Researcher: The target is HPr from Gammaproteobacteria, the phosphocarrier protein of the phosphotransferase system. The site is a mostly helical surface with adjoining loops, and the binder is an antibody Fv.

Target sequence: MLKKTLTIINQLGLHARAATKLVKLASQFESSIQVKRREREVNGKSIMGVMLLAAAKGSQIELIVNGADETSAMSELCHLIQNGFGEEK

Starting design: VH: QVQLVQSGAEVKKPGSSVKVSCKASGGNFSEIATHWVRQAPGQGLEWIGRIILQFGLLNYNQKFKGRATITADKSTSTAYMELSSLRSEDTAVYYCARKNKKYGLALSYWGQGTLVTVSS VL: QIQLTQSPSSLSASVGDRVTITCSASSSVYNIYWYQQKPGKAPKAWIYYTSKLVSGVPSRFSGSGSGTDYTLTISSLQPEDFATYYCQQADYYPWTFGGGTKVEIK

Predicted complex (target, then binder):
Amino acid sequence: MLKKTLTIINQLGLHARAATKLVKLASQFESSIQVKRREREVNGKSIMGVMLLAAAKGSQIELIVNGADETSAMSELCHLIQNGFGEEK
Amino acid sequence: QVQLVQSGAEVKKPGSSVKVSCKASGGNFSEIATHWVRQAPGQGLEWIGRIILQFGLLNYNQKFKGRATITADKSTSTAYMELSSLRSEDTAVYYCARKNKKYGLALSYWGQGTLVTVSS
Amino acid sequence: QIQLTQSPSSLSASVGDRVTITCSASSSVYNIYWYQQKPGKAPKAWIYYTSKLVSGVPSRFSGSGSGTDYTLTISSLQPEDFATYYCQQADYYPWTFGGGTKVEIK
């Protein structure tokens, strides 16, 4: 199991388009993926779950990844988030 | 079923560039990574990099830093790999490849390969 | 970068022999993938997640291992099994392959 804290850096934060990218990428992996913000922990493969985090620019989120491909999943998800979901920062 | 068709063989001089194309049919072109792997004659496999168009993700093997450029065109379902400042050791078969989600990250779909020969 | 060292680099064996190929990682990985390649052809995915067979791969093939040490085993070598086998890790960037093991039939 791997855990990593990341900061949301894109202007619009974890809004519908960014959340969709996160969910679609997370869903490519066998590992379970949880996304935690404050006291709320949601399924990273659920669009409704990820949207509930309401993570704006500057928010910290924690990725919790567990499974056979957890290192590859963590690496890919970190690159997406650190790239600002390919959006303006 | 995914099929990957690559551009034809090329003969290049040292210092020039080559751009290899990989047209995909079937599958989720923009959502699934296209990987580039090369194989020098009689040698092993070497990962060059990959692109996932929908997520804006690019990764390069540092060995090719500054020389390799991977792009994609969603409208034609075609990925490209350009290698600049060619040397004789860049002589290889260049493959594009994509995973099948059923088999984790295993590269299950491969193009036929493009032979790039670099000679003076 | 994770280096993968395959051993042996080549081997000759008879039909019916048990063949074992090793893949040693320079640091711990979670999974190894295996590919079969025949001359003049693209590699084929063969084993994923260390031990799971890709559809159509004969049951005489198996994979095992953990940490830094992984194996591919052919329990009873067949004429169609002569090829070069590559291990690969996809846990860390850059993705890396082993140097290959050429299996030849006597």

Modeller: All the structures and binding outcomes we discuss come from computation, not measurement. Residues are numbered sequentially along each chain, without an antibody numbering scheme. On the target, the site falls within two stretches, T20 to E30 and G67 to G86.

Researcher: The first round is heavy-chain E31H, in CDR-H1. What happens?

Modeller: Predicted affinity falls sharply from the starting design. The glutamate forms a salt bridge with target K24 and a backbone hydrogen bond to target Q28. With histidine, no reliable bound arrangement emerges. Losing the charge pair may be more than this interface can tolerate, so the starting design remains the running best.

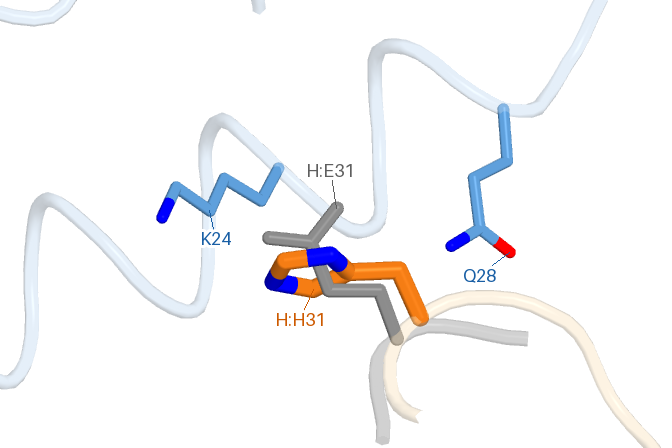
Heavy-chain E31H beside target K24 and Q28, with the old side chain gray, the new one orange and target residues blue. Here and below, any dashes link polar atoms that lie close in one sampled model; the discussion ignores those that don't recur across predictions.

Researcher: What about heavy-chain F55Y, in CDR-H2?

Modeller: It is predicted to impair binding severely, and phenylalanine stays. Its ring rests against target K21, K24 and L25, whereas the tyrosine variant cannot be placed with confidence. Leucine and the hydrocarbon stems of the lysines offer a nonpolar surface, where an added hydroxyl may lack room or a hydrogen-bonding partner.

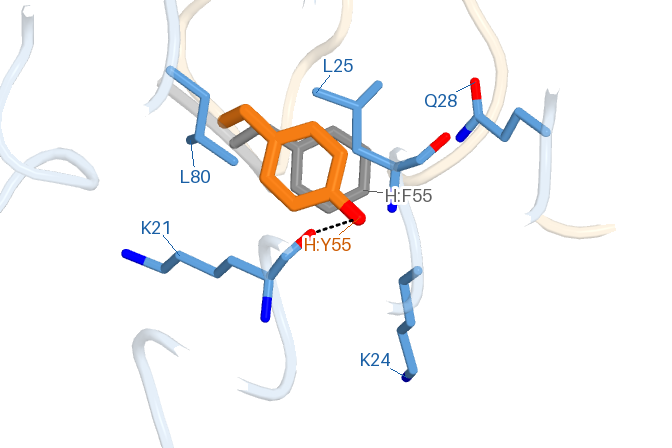
Heavy-chain F55Y with target K21, K24, L25, Q28 and L80.

Researcher: How does light-chain Y30K, in CDR-L1, fare?

Modeller: Predicted affinity rises greatly, making this the running best. Tyrosine lies against target T71, while lysine lies along target A68 and E70 and forms a salt bridge with E70. A positive charge plausibly suits this acidic stretch. Hydrogen bonds also appear elsewhere and may contribute: heavy-chain R50 to target H79, heavy-chain K101 to the backbone of target S27, and light-chain D91 to target S72.

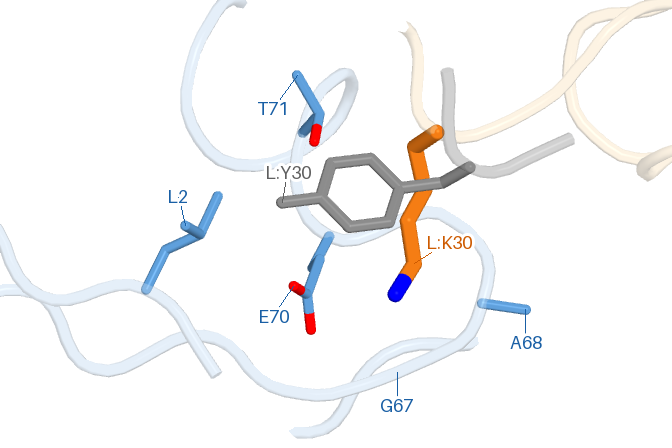
Light-chain Y30K with target G67, A68, E70 and T71.

Researcher: With that carried forward, what does light-chain D91Y do in CDR-L3?

Modeller: It brings a large fall in predicted affinity and is dropped. Aspartate sits against target T71 and hydrogen-bonds to target S72. The tyrosine variant gives no trustworthy complex to inspect, but a bulky, neutral ring is probably a poor substitute for a short acid here.

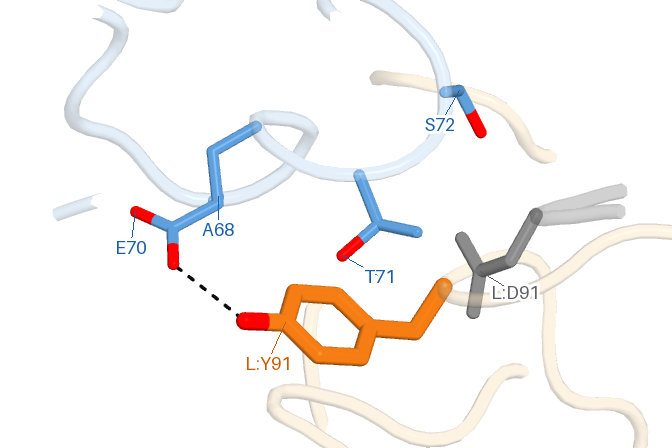
Light-chain D91Y with target A68, E70, T71 and S72.

Researcher: And light-chain Y49K, in CDR-L2?

Modeller: This change is predicted to impair binding greatly, so the running best stands. Tyrosine touches target E30 and D69 and hydrogen-bonds to D69. Lysine might seem a natural partner for those acids, yet it leaves the binding geometry uncertain. I infer that the ring and hydroxyl provide a fit that charge alone cannot replace.

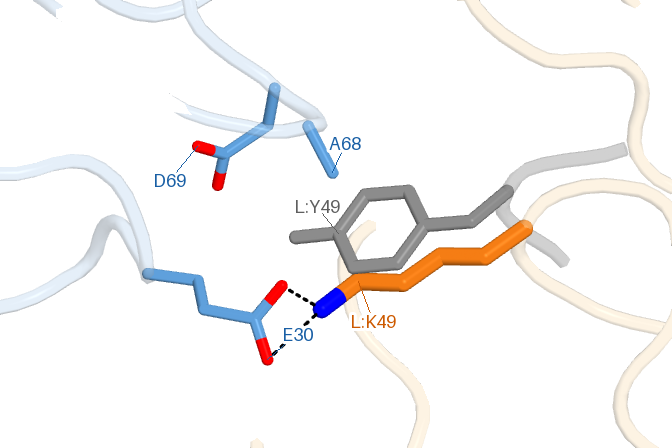
Light-chain Y49K with target E30, A68 and D69.

Researcher: What comes of light-chain A90S, in CDR-L3?

Modeller: Predicted affinity is essentially unchanged, and alanine is kept. Both residues hydrogen-bond to target S72 through their backbone. That bond needs no particular side chain, which may be why the extra hydroxyl makes so little difference.

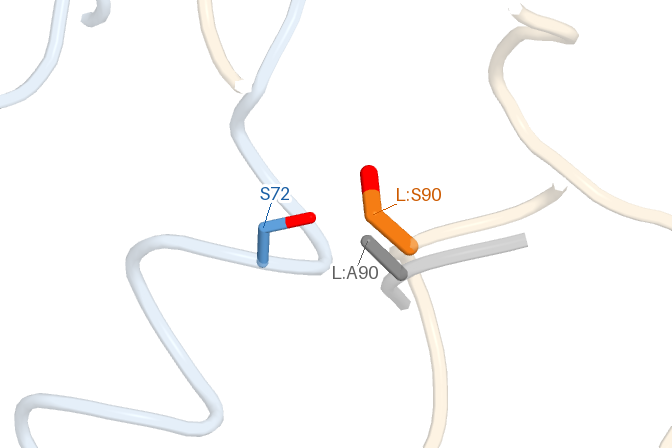
Light-chain A90S with target S72.

Researcher: The next round is light-chain D91N. How does it compare?

Modeller: Predicted affinity falls, so aspartate stays. Asparagine is similar in size and still touches target T71, but lacks the charge and the hydrogen bond to target S72. Elsewhere, heavy-chain R50 loses its bond to target H79, heavy-chain L57 leaves target N83, and heavy-chain K99 switches its bond to the backbone of target Q28. The cost may therefore be spread across the interface.

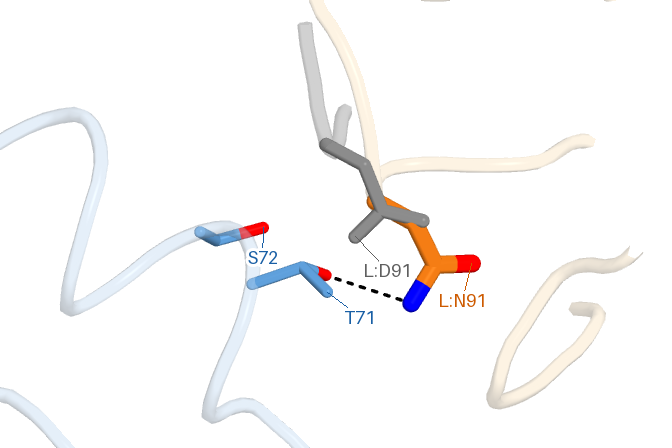
Light-chain D91N with target T71 and S72.

Researcher: And at the neighbouring position, light-chain Y92V?

Modeller: Predicted binding holds about level, and the change is not adopted. Tyrosine leans on target T71, while the smaller valine makes no lasting contact. Heavy-chain R50 and K99 also lose their hydrogen bonds to target H79 and Q28, respectively, and heavy-chain L57 parts from target N83. These contacts appear dispensable in this variant.

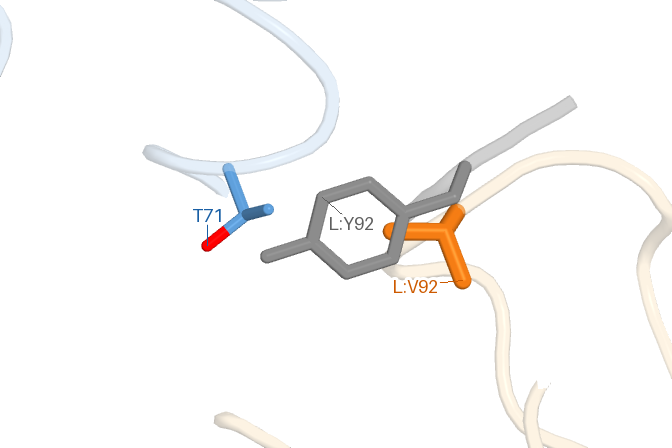
Light-chain Y92V with target T71.

Researcher: Moving to CDR-H3, what does heavy-chain K99L do?

Modeller: It is predicted to impair binding and is set aside. Lysine hydrogen-bonds to target Q28, but leucine's side chain cannot, and it finds no steady partner. Heavy-chain R50, L57 and K101 lose contacts with target H79, N83 and S27, respectively, while light-chain Y49 gains a hydrogen bond to target E30. A long, charged side chain seems to suit this spot, although the previous round suggests that the Q28 bond alone is not the explanation.

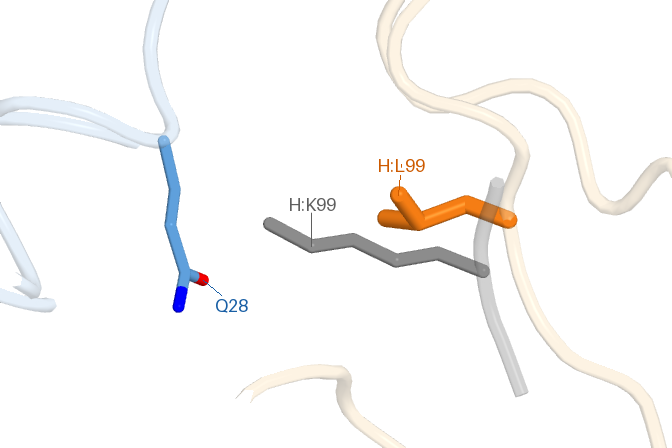
Heavy-chain K99L with target Q28.

Researcher: What is the result for light-chain D91Q?

Modeller: Predicted affinity falls below that of the running best, which keeps its aspartate. Glutamine stays against target T71 and hydrogen-bonds to it instead of target S72. The heavy-chain contacts shift as they do with asparagine, and new bonds from light-chain K30 to the target G67 backbone and from light-chain Y49 to target E30 do not compensate. Tyrosine, asparagine and glutamine all remove the negative charge, suggesting that a short acid is preferred.

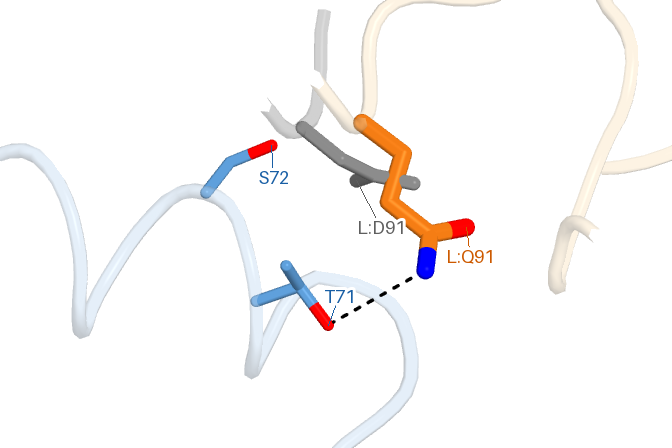
Light-chain D91Q with target T71 and S72.

Researcher: How about heavy-chain K101Q, in CDR-H3?

Modeller: This is predicted to improve binding, and it joins the running best. Lysine and glutamine both hydrogen-bond to the backbone of target S27 and rest against target Q28, so the contacts do not explain the gain. Perhaps a neutral amide does the same job while being easier to draw out of water.

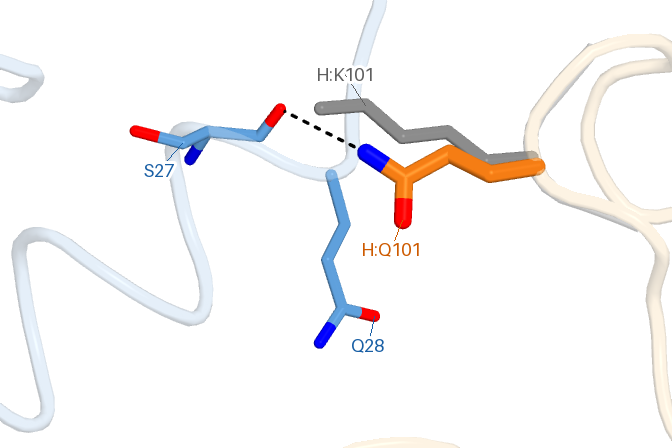
Heavy-chain K101Q with target S27 and Q28.

Researcher: On that design, what follows from heavy-chain L57I, in CDR-H2?

Modeller: Predicted affinity falls, and leucine is retained. Leucine reaches target H79, L80 and N83. Isoleucine keeps H79 and L80 but misses N83, and heavy-chain R50 loses its bond to target H79. The same losses are tolerated with light-chain Y92V, so the cause may instead be an awkward fit from branching closer to the backbone.

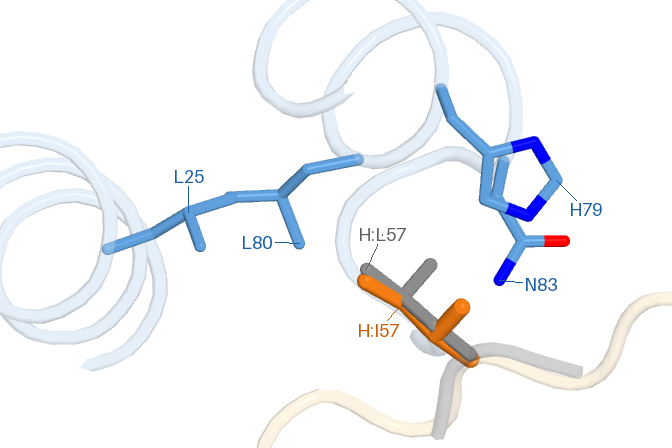
Heavy-chain L57I with target L25, H79, L80 and N83.

Researcher: In the same loop, how does heavy-chain Q54F fare?

Modeller: Predicted affinity rises, and the variant becomes the running best. Glutamine only grazes target K21 and K24, whereas phenylalanine settles against both, plausibly along their hydrocarbon stems. Heavy-chain F55 gains contact with target L80, while heavy-chain L57 gives up target L80 and N83, and heavy-chain R50 loses its bond to target H79. The gain could come from the ring, the removal of glutamine or the rearrangement nearby.

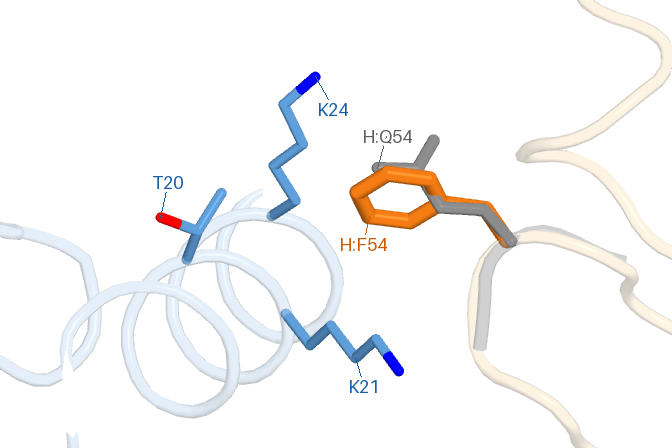
Heavy-chain Q54F with target T20, K21 and K24.

Researcher: What does heavy-chain E31H do on this running best?

Modeller: Predicted affinity hardly moves, and glutamate stays. Histidine keeps the backbone hydrogen bond to target Q28 but loses the salt bridge with target K24. Since the same change is so costly in the starting design, the changes adopted in between may have made the interface less dependent on that bridge.

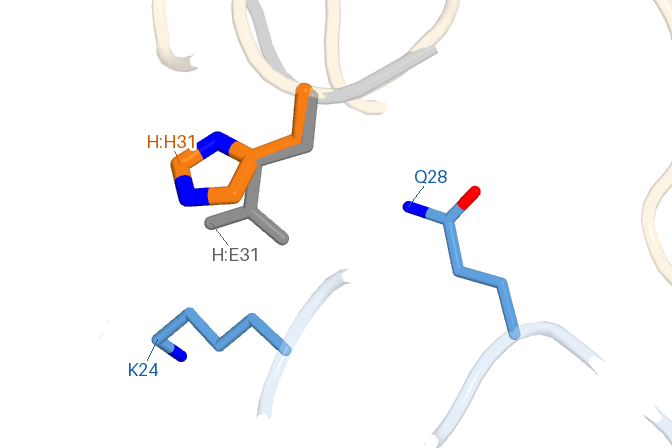
Heavy-chain E31H with target K24 and Q28.

Researcher: And heavy-chain F54G?

Modeller: Predicted binding is about the same, so phenylalanine remains. Where the ring covers target K21 and K24, glycine scarcely reaches K21. Heavy-chain L57 regains target L80 and N83 but loses H79, and heavy-chain F55 leaves target L80. The ring's contacts therefore cannot by themselves explain its advantage over glutamine. Glutamine may simply be unfavorable here, or glycine may compensate by letting the loop settle differently.

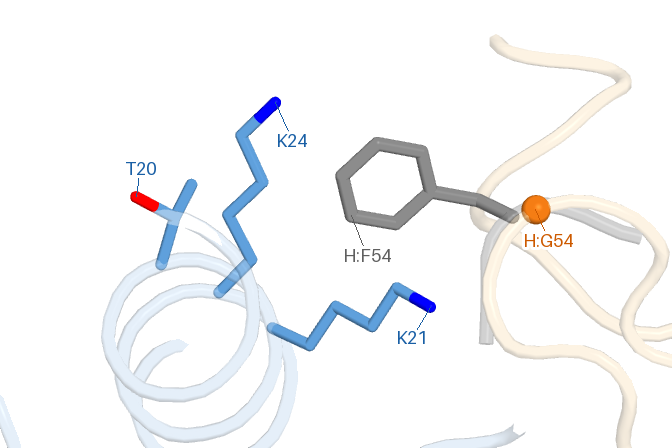
Heavy-chain F54G with target T20, K21 and K24.

Researcher: Which design is best overall?

Modeller: The one combining heavy-chain Q54F/K101Q with light-chain Y30K. Its predicted affinity is far above that of the start, and its interface is modelled with confidence.

Final design: VH: QVQLVQSGAEVKKPGSSVKVSCKASGGNFSEIATHWVRQAPGQGLEWIGRIILFFGLLNYNQKFKGRATITADKSTSTAYMELSSLRSEDTAVYYCARKNQKYGLALSYWGQGTLVTVSS VL: QIQLTQSPSSLSASVGDRVTITCSASSSVKNIYWYQQKPGKAPKAWIYYTSKLVSGVPSRFSGSGSGTDYTLTISSLQPEDFATYYCQQADYYPWTFGGGTKVEIK

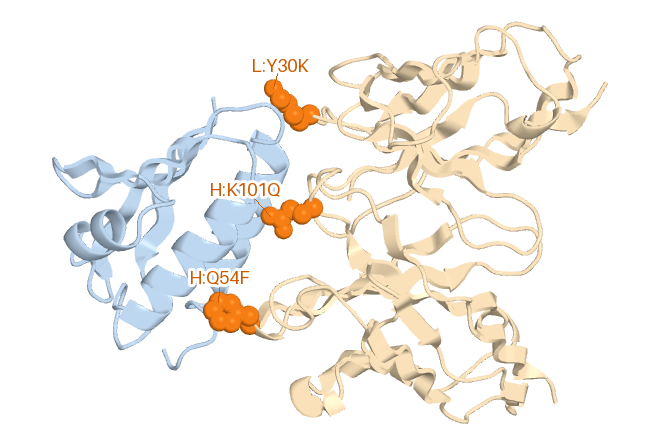
The whole final complex, with the target pale blue, the binder pale orange and the side chains that differ from the start as orange spheres.

Researcher: What does this target want from a binder, then?

Modeller: On the light chain, the predictions favor a positive charge at position 30 to pair with target E70, tyrosine at 49 against target D69, and aspartate at 91 beside target T71. In the final complex, that aspartate makes a backbone hydrogen bond to target S75 and lacks the bond to S72, so its size and charge may count for more than any one bond.

On the heavy chain, they favor phenylalanine at 55 on the nonpolar surface of target K21, K24, L25 and L80, leucine at 57 against target H79, and lysine at 99 with neutral glutamine at 101 around target Q28. Phenylalanine is preferred to glutamine at heavy-chain 54, though glycine does about as well. Heavy-chain E31 pairs with target K24 and matters far more in the starting design than in the final one. Heavy-chain R50 and light-chain Y93 engage target E76 in both, but no change tests them.

Light-chain 90 tolerates serine and 92 tolerates valine. The predictions argue against a hydroxyl on heavy-chain F55, isoleucine at heavy-chain 57, leucine at heavy-chain 99, and an amide or bulky ring at light-chain 91. They also caution against adding lysine merely because acids are nearby: it is favored at light-chain 30 and strongly disfavored at light-chain 49.